Engineer: The target is a DUF1801 domain-containing protein from an Acidobacteriota bacterium.

Target sequence: MATSSDFEAIFARLRSILAPHSVRLSVKADAPDHYCLEIPLSPKVNKGFPVGWVKIGRGYVSYHFMPVYMFPELRASISQKLRARMQGKSCFNFKVVDEDLFKELEQVTEKGFAIAKDAGYEP

Starting nanobody, numbered sequentially: QVQLVESGGGLVQAGGSLRLSCAASGFTGGPLYVAWYRQAPGKEREWVAAIALIYGSPKYADSVKGRFTISRDNAKNTVYLQMNSLKPEDTAVYYCYVVSGDGYWGQGTQVTVSA

Predicted structure:
């Protein structure tokens, strides 16, 4: 089993990508192993919608960002190297610190929130 | 600009001690996570010890528990790694890693433990 040692580093770093966006979103979870942002209710969003979260799992740290699923142009812009970490359509799994990938993921996250706001998903 | 400068490495005999320092500057707030990693020649980089400021007391890799102690001095914005009872297998370049918004690596300091 992979140890949890490197996972805390990865979690801390990936949480710091999401945390600045909490000013306009709801913090659904904020724990040592889980950080989750939700889009609050609005005319376009009729129940709480988890939009981004990071969680320490048994074998990896997973980063979930729903705009990657929701917006095909955002998904198409992801590099081959970052895409190799994807599981499904909106989840990225990491076992080691990789700052180049994390910097790209931050850019994807900023773009995704901007697109979501323009589409009326954020207040 | 954020800069991390490690120091305190060197050559020491097995059973000896060294204290590493990682001096941090340019942060706009306190770091959220600080850690030491090491990399021996021909091996992958290995996590050694960390302090997670969000929720944490110090944590250690099994290979160094009881021998190494991570600490920090918030006034000096410096992280330390006290290494006791050193073994030849502790020989590596030691890096600090700091999360403060971005993640930052230091340039590394060599530790060599002779038999």
């Amino acid at each position: 089993m992979a140890t949890s040692s490197d996972f805390e580093a990865i979690f801390a770093r990936l949480r710091s990508i999401l945390a600045p966006h909490s000013v306009r979103l709801s913090v659904k979870a904020d724990a040592p192993d889980h950080y989750c942002l939700e889009i609050p209710l609005s005319p376009k969003v009729n129940k709480g919608f988890p939009v981004g979260w990071v969680k320490i799992g048994r074998g990896y740290v997973s980063y979930h960002f729903m705009p990657v699923y929701m917006f095909p142009e955002l998904r198409a812009s992801i590099s081959q190297k970052l895409r190799a970490r994807m599981q499904g359509k909106s989840c990225f799994n990491f076992k080691v610190v990789d700052e180049d990938l994390f910097k790209e993921l931050e850019q994807v996250t900023e773009k995704g929130f901007a697109i979501a706001k323009d589409a009326g998903y954020e207040p | 600009q954020v800069q991390l400068v490690e120091s305190g490495g060197g050559l020491v005999q097995a059973g000896g001690s060294l204290r590493l320092s990682c001096a941090a500057s340019g942060f706009t707030g306190g770091p959220l996570y600080v850690a030491w990693y090491r990399q021996a020649p021909g091996k992958e980089r290995e996590w050694v010890a960390a302090i997670a400021l969000i929720y944490g007391s110090p944590k250690y890799a099994d290979s160094v528990k009881g021998r190494f102690t991570i600490s920090r001095d918030n006034a000096k914005n410096t992280v330390y790694l006290q290494m006791n009872s050193l073994k030849p297998e502790d020989t590596a370049v030691y890096y600090c890693y700091v999360v403060s918004g971005d993640g930052y690596w230091g340039q590394g300091t060599q530790v060599t433990v002779s038999a």

Analyst: Every structure and binding outcome here is predicted, not measured.

Engineer: What comes of the binder swaps Y33->W, Y55->I and Y97->F?

Analyst: A large predicted loss. In the template, Y33 in CDR1 rests on target E8, A9 and A12, Y55 in CDR2 touches target P32, and Y97 in CDR3 hydrogen-bonds to target E99. The mutant has no reliable pose, and the blame can't be divided.

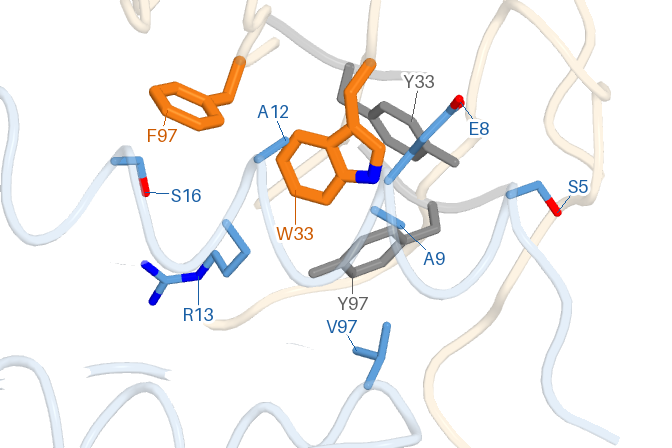
Y33->W and Y97->F near target A9, A12 and V97, with old side chains gray, new ones orange and the target blue. These views use one predicted model apiece and draw its polar contacts as dashes; the text counts only contacts that most of the models share.

Engineer: And I54->L with Y55->N, in CDR2?

Analyst: The pair is expected to hurt. I54 lies against target R15. Reshaping it while removing the neighboring ring may loosen the loop's fit, but the new placement is uncertain.

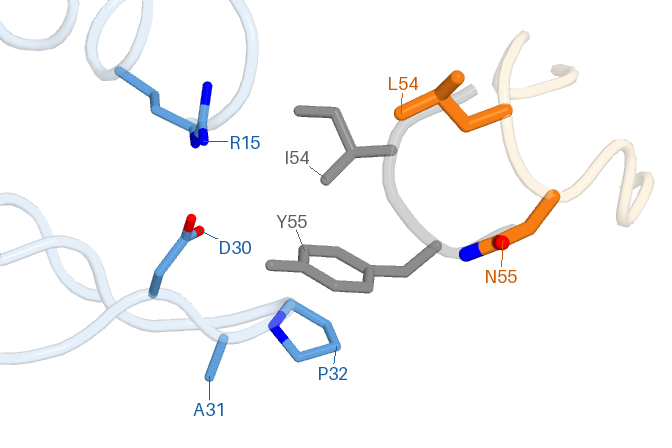
I54->L and Y55->N on the template's pose, near target R15 and P32.

Engineer: How about Y55->M, with G101->D and G103->R in CDR3?

Analyst: Inferior by the score, with no dependable pose. G101's backbone hydrogen-bonds to target R13 and S16, while G103 grazes target R13, E99 and K103. Charged side chains may crowd that stretch.

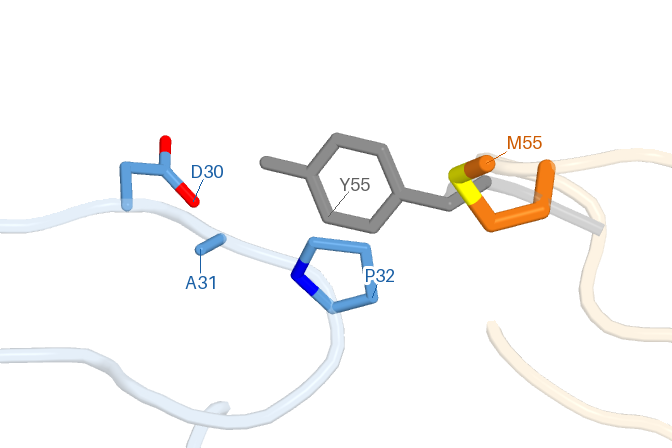
Y55->M on the template's pose, near target D30, A31 and P32.

Engineer: I54->S, Y55->W and Y97->F?

Analyst: That underperforms badly in silico, and its docking is unresolved. Serine offers target R15 less surface, tryptophan brings more bulk toward target P32, and phenylalanine cannot hydrogen-bond to target E99.

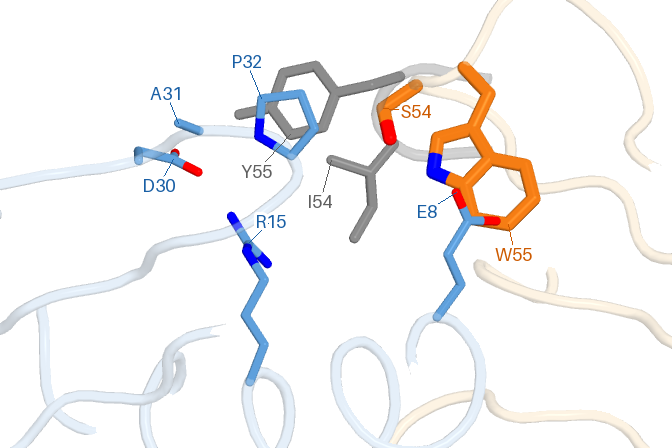
I54->S and Y55->W on the template's pose, near target R15 and P32.

Engineer: What if I54->L comes with Y97->S?

Analyst: The predicted loss is large, with no trustworthy pose. Serine keeps a hydroxyl but is probably too short to reach target E99 or cover target A9 and V97 as the tyrosine does.

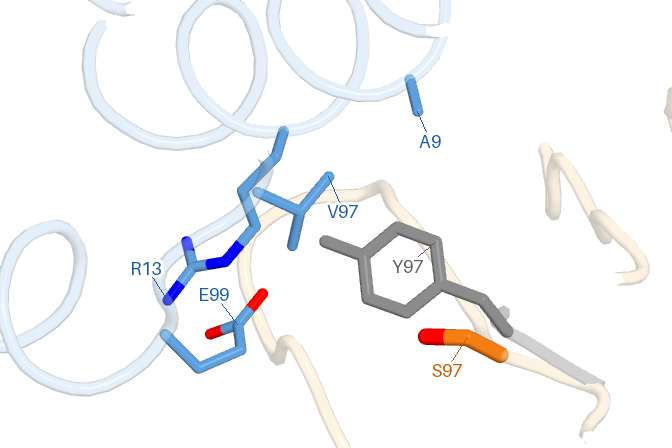
Y97->S on the template's pose, near target A9, V97 and E99.

Engineer: Y33->W, Y55->M and, in CDR3, D102->S?

Analyst: Far inferior by the score. Tryptophan may be too big against the target helix at A9 and A12, and serine gives up D102's salt bridge to target R13. Without a firm pose, the cause stays open.

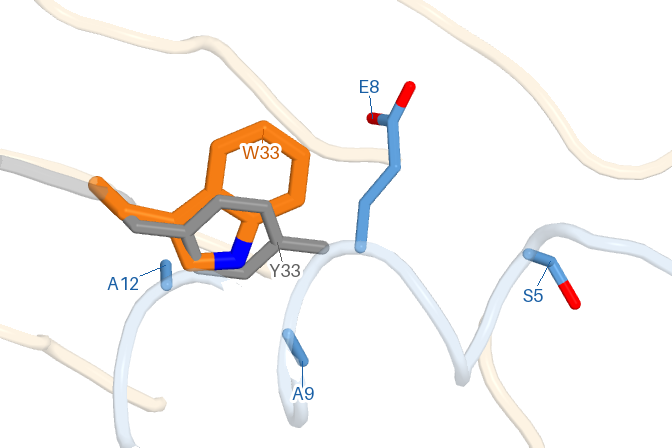
Y33->W on the template's pose, near target E8, A9 and A12.

Engineer: How do Y33->L, Y97->W and G101->Q fare?

Analyst: They are expected to hurt considerably. Both tyrosines facing target A9 change shape, and the glycine near target R13 acquires a side chain. No convincing arrangement emerges.

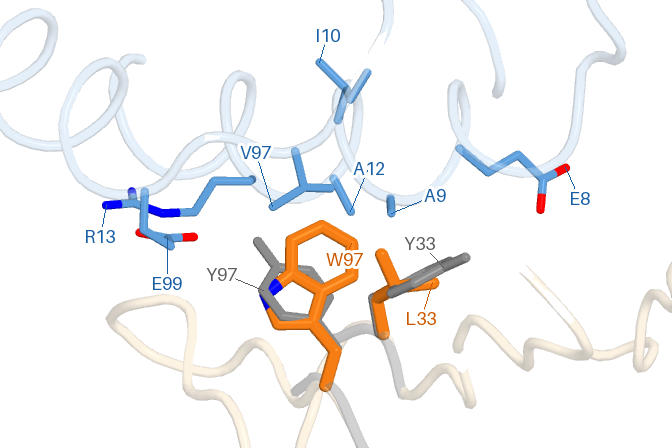
Y33->L and Y97->W on the template's pose, near target A9, A12 and E99.

Engineer: And I54->D with Y97->M?

Analyst: Another large predicted loss, with the pose undetermined. Aspartate could in principle pair with target R15, but it sheds isoleucine's hydrophobic surface, and methionine has no hydroxyl for target E99.

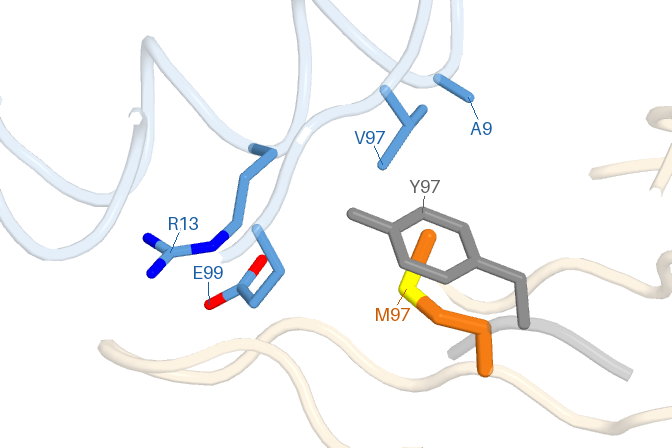
Y97->M near target A9, V97 and E99.

Engineer: What does Y97->F do alone?

Analyst: It underperforms heavily in silico and leaves no reliable pose. Only a hydroxyl is removed, which suggests that the hydrogen bond to target E99 is an anchor. The ring alone seems insufficient.

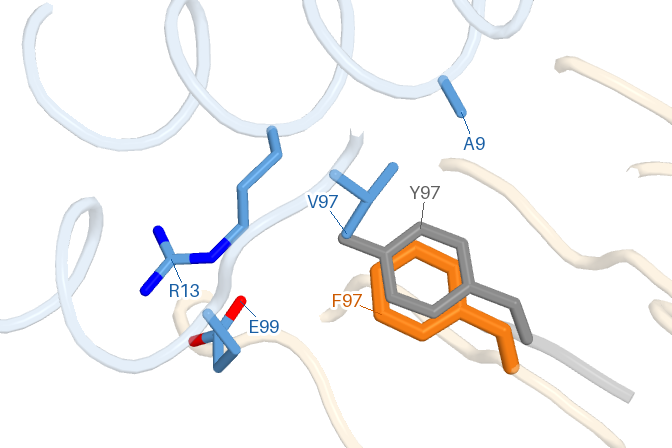
Y97->F near target A9, V97 and E99.

Engineer: And D102->G alone?

Analyst: A predicted gain, making this the template. The aspartate pairs with target R13 but also sits near the like charge of target E106. Glycine only brushes target R13 and S16, and binder G101 loses its backbone bond to target R13. Relief from repulsion, or a freer backbone, may outweigh both lost bonds.

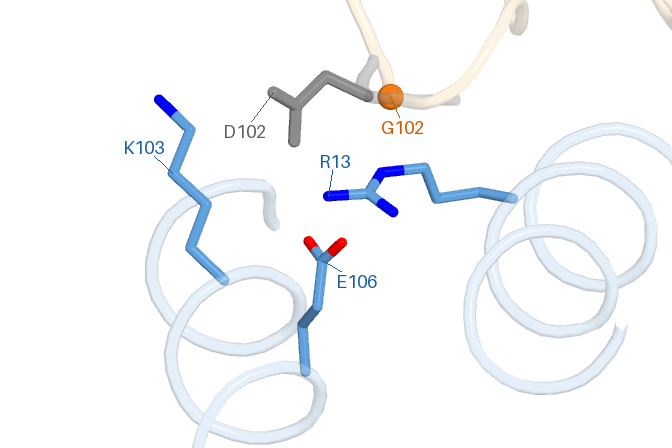
D102->G near target R13, K103 and E106.

Engineer: What about A52->N in CDR2, with G101->S?

Analyst: Far superior by the score, so both carry forward. A52 has no steady contact, whereas asparagine's amide hydrogen-bonds to target E8. Binder I54 and Y55 gain packing on target R15, and Y55 bonds to the backbone of target A31, though binder K59 loses its packing on target E8. Position 101 only skims target E106 either way. That points toward CDR2, although neither swap is isolated.

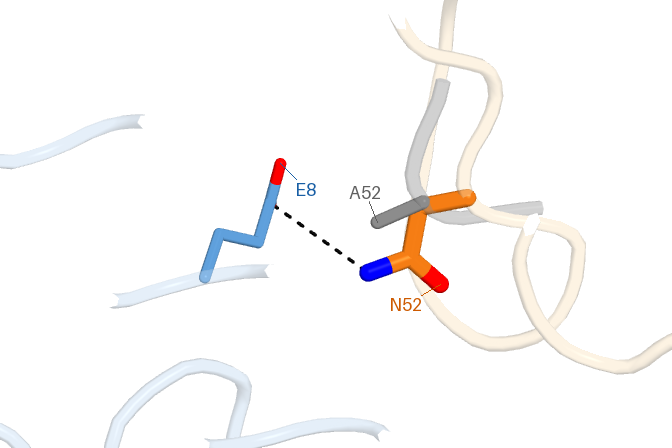
A52->N beside target E8.

Engineer: G102->T with G103->S?

Analyst: A steep predicted loss, without a settled pose. Both glycines lie lightly against target R13, so the loop may need their small size or flexibility.

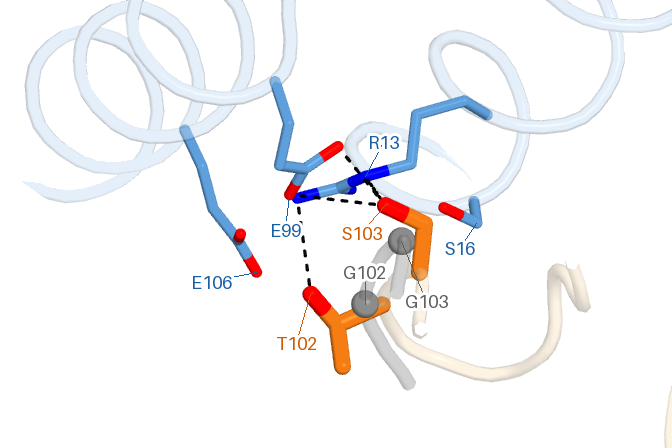
G102->T and G103->S near target R13, E99 and E106.

Engineer: Y33->F, N52->D and Y97->D?

Analyst: The mutant is expected to hurt greatly, and its placement is unclear. Hydrogen-bond donors facing target E8 and E99 both become acids, which should repel those glutamates. Any cost of losing Y33's hydroxyl is masked.

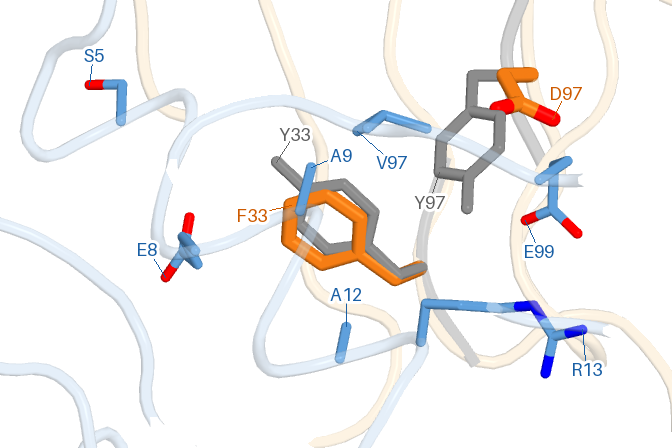
Y33->F and Y97->D on the template's pose, near target E8, A9 and E99.

Engineer: What of P31->I in CDR1, P58->I in CDR2 and S100->A in CDR3?

Analyst: They outperform in silico and all join the template. Positions 31 and 58 make no steady contact before or after, and position 100 still just grazes target S16. Binder I54 gains packing on target A12, while Y55 loses it on target R15. The contacts don't really explain the gain, though the loops may settle differently.

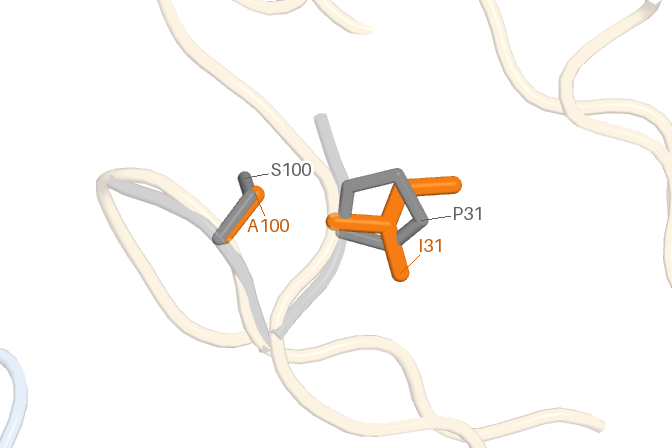
S100->A and P31->I, with no target residue close enough to draw.

Engineer: S57->D in CDR2, with Y97->R and G102->Q?

Analyst: Much inferior by the score, with no credible pose. The new acid replaces a serine close to target E8. Arginine could pair with target E99, but lacks the ring that covers target A9 and V97.

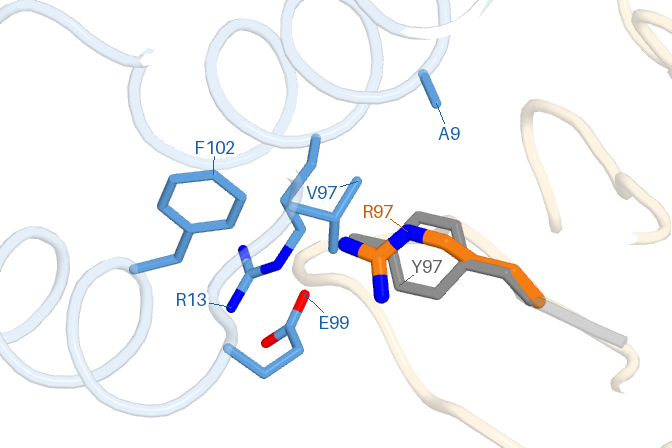
Y97->R on the template's pose, near target A9, V97 and E99.

Engineer: G103->H by itself?

Analyst: It brings a large predicted loss and an uncertain pose. Glycine passes just by target R13, E99 and K103, so a ring plausibly crowds the area where binder Y97 meets target E99.

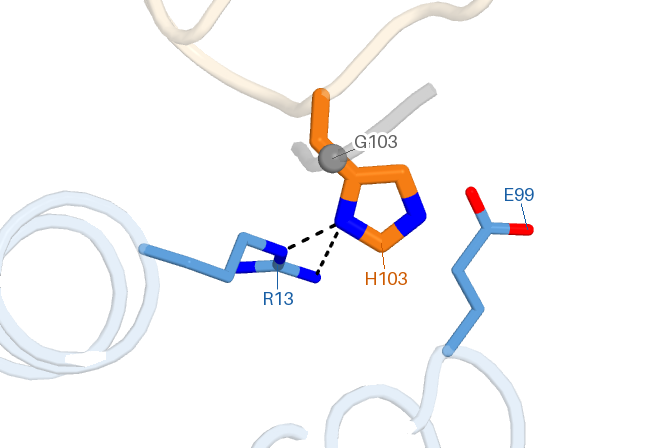
G103->H near target R13 and E99.

Engineer: Y97->S with S101->G?

Analyst: This underperforms sharply in silico. S97 makes no steady contact, and position 101 shifts from skimming target E106 to skimming target R13. Binder W105 comes off target V97, and binder N52 stops packing on target E8. New hydrogen bonds, from binder Y33 to target S5's backbone and from binder G103's backbone to target E99, apparently don't compensate.

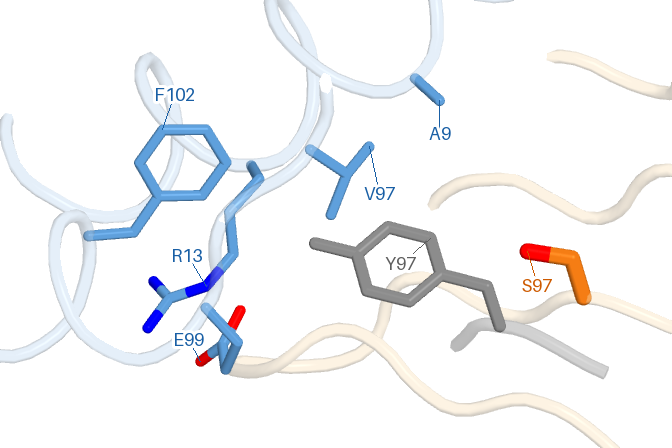
Y97->S near target A9, V97 and E99.

Engineer: G30->S, L32->E and V34->I, all in CDR1?

Analyst: They are expected to hurt a lot, and no firm pose results. Only L32 reaches the target, faintly, at S16, so the contacts explain little. The swaps may disturb the loop holding binder Y33.

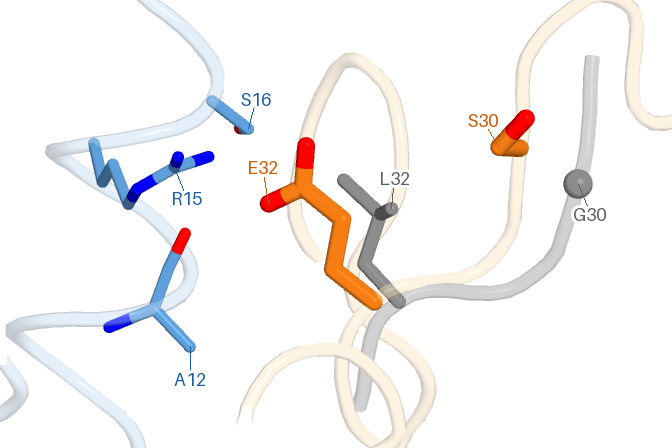
G30->S and L32->E on the template's pose, near target A12, R15 and S16.

Engineer: And Y55->F with G103->F?

Analyst: Far inferior by the score. In this template Y55 packs against target F11, A31 and P32 and hydrogen-bonds to target R15, D30 and the A31 backbone. Phenylalanine keeps only the packing on A31 and P32. F103 adds contact with target A9, R13, V97, E99 and F102, but binder Y97 loses target V97 and its bond to target E99, and binder Y33 leaves target A12. The added bulk seems to displace more valuable contacts.

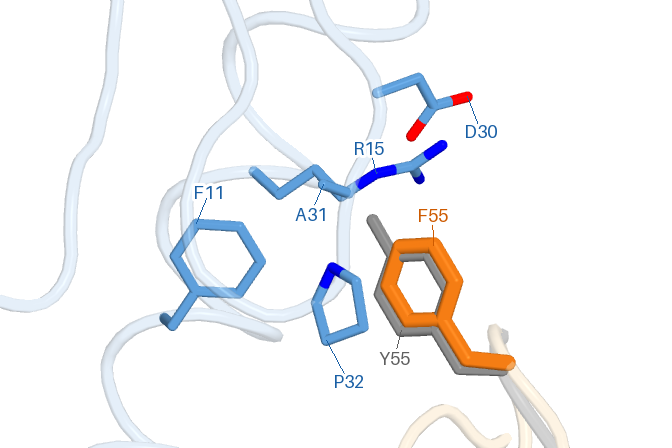
Y55->F near target R15, D30, A31 and P32.

Engineer: Which design comes out best overall?

Analyst: The template carrying P31->I, A52->N, P58->I, S100->A, G101->S and D102->G. It is far superior to the start by the score, with a confidently predicted interface.

Final sequence: QVQLVESGGGLVQAGGSLRLSCAASGFTGGILYVAWYRQAPGKEREWVAAINLIYGSIKYADSVKGRFTISRDNAKNTVYLQMNSLKPEDTAVYYCYVVASGGYWGQGTQVTVSA

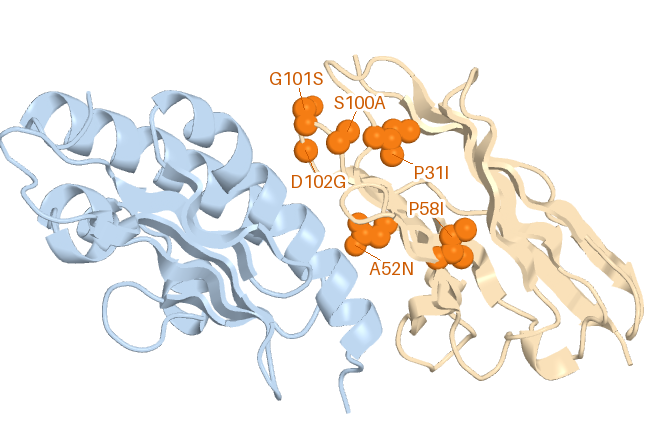
The final complex, target pale blue and binder pale orange, with changed side chains as orange spheres.

Engineer: So what does this target want from a binder?

Analyst: The predictions most clearly favor tyrosine at binder 97, with its ring on target A9 and V97 and its hydroxyl on target E99. They also favor a tyrosine at 55, bonding to target R15, D30 and A31, and a neutral amide at 52 beside target E8, though those positions change only in combinations.

Binder Y33, I54 and V99 supply aromatic and hydrophobic cover for the helix around target A12. From the framework, Y37 hydrogen-bonds to target D6, K59 forms a salt bridge with target E8, and W47 and W105 rest on target S5 and V97.

The predictions favor glycine at binder 102 and 103. They argue against replacing Y97, against bulk at 103 and, more tentatively, against acids facing target E8, E99 or E106, even where a salt bridge is on offer.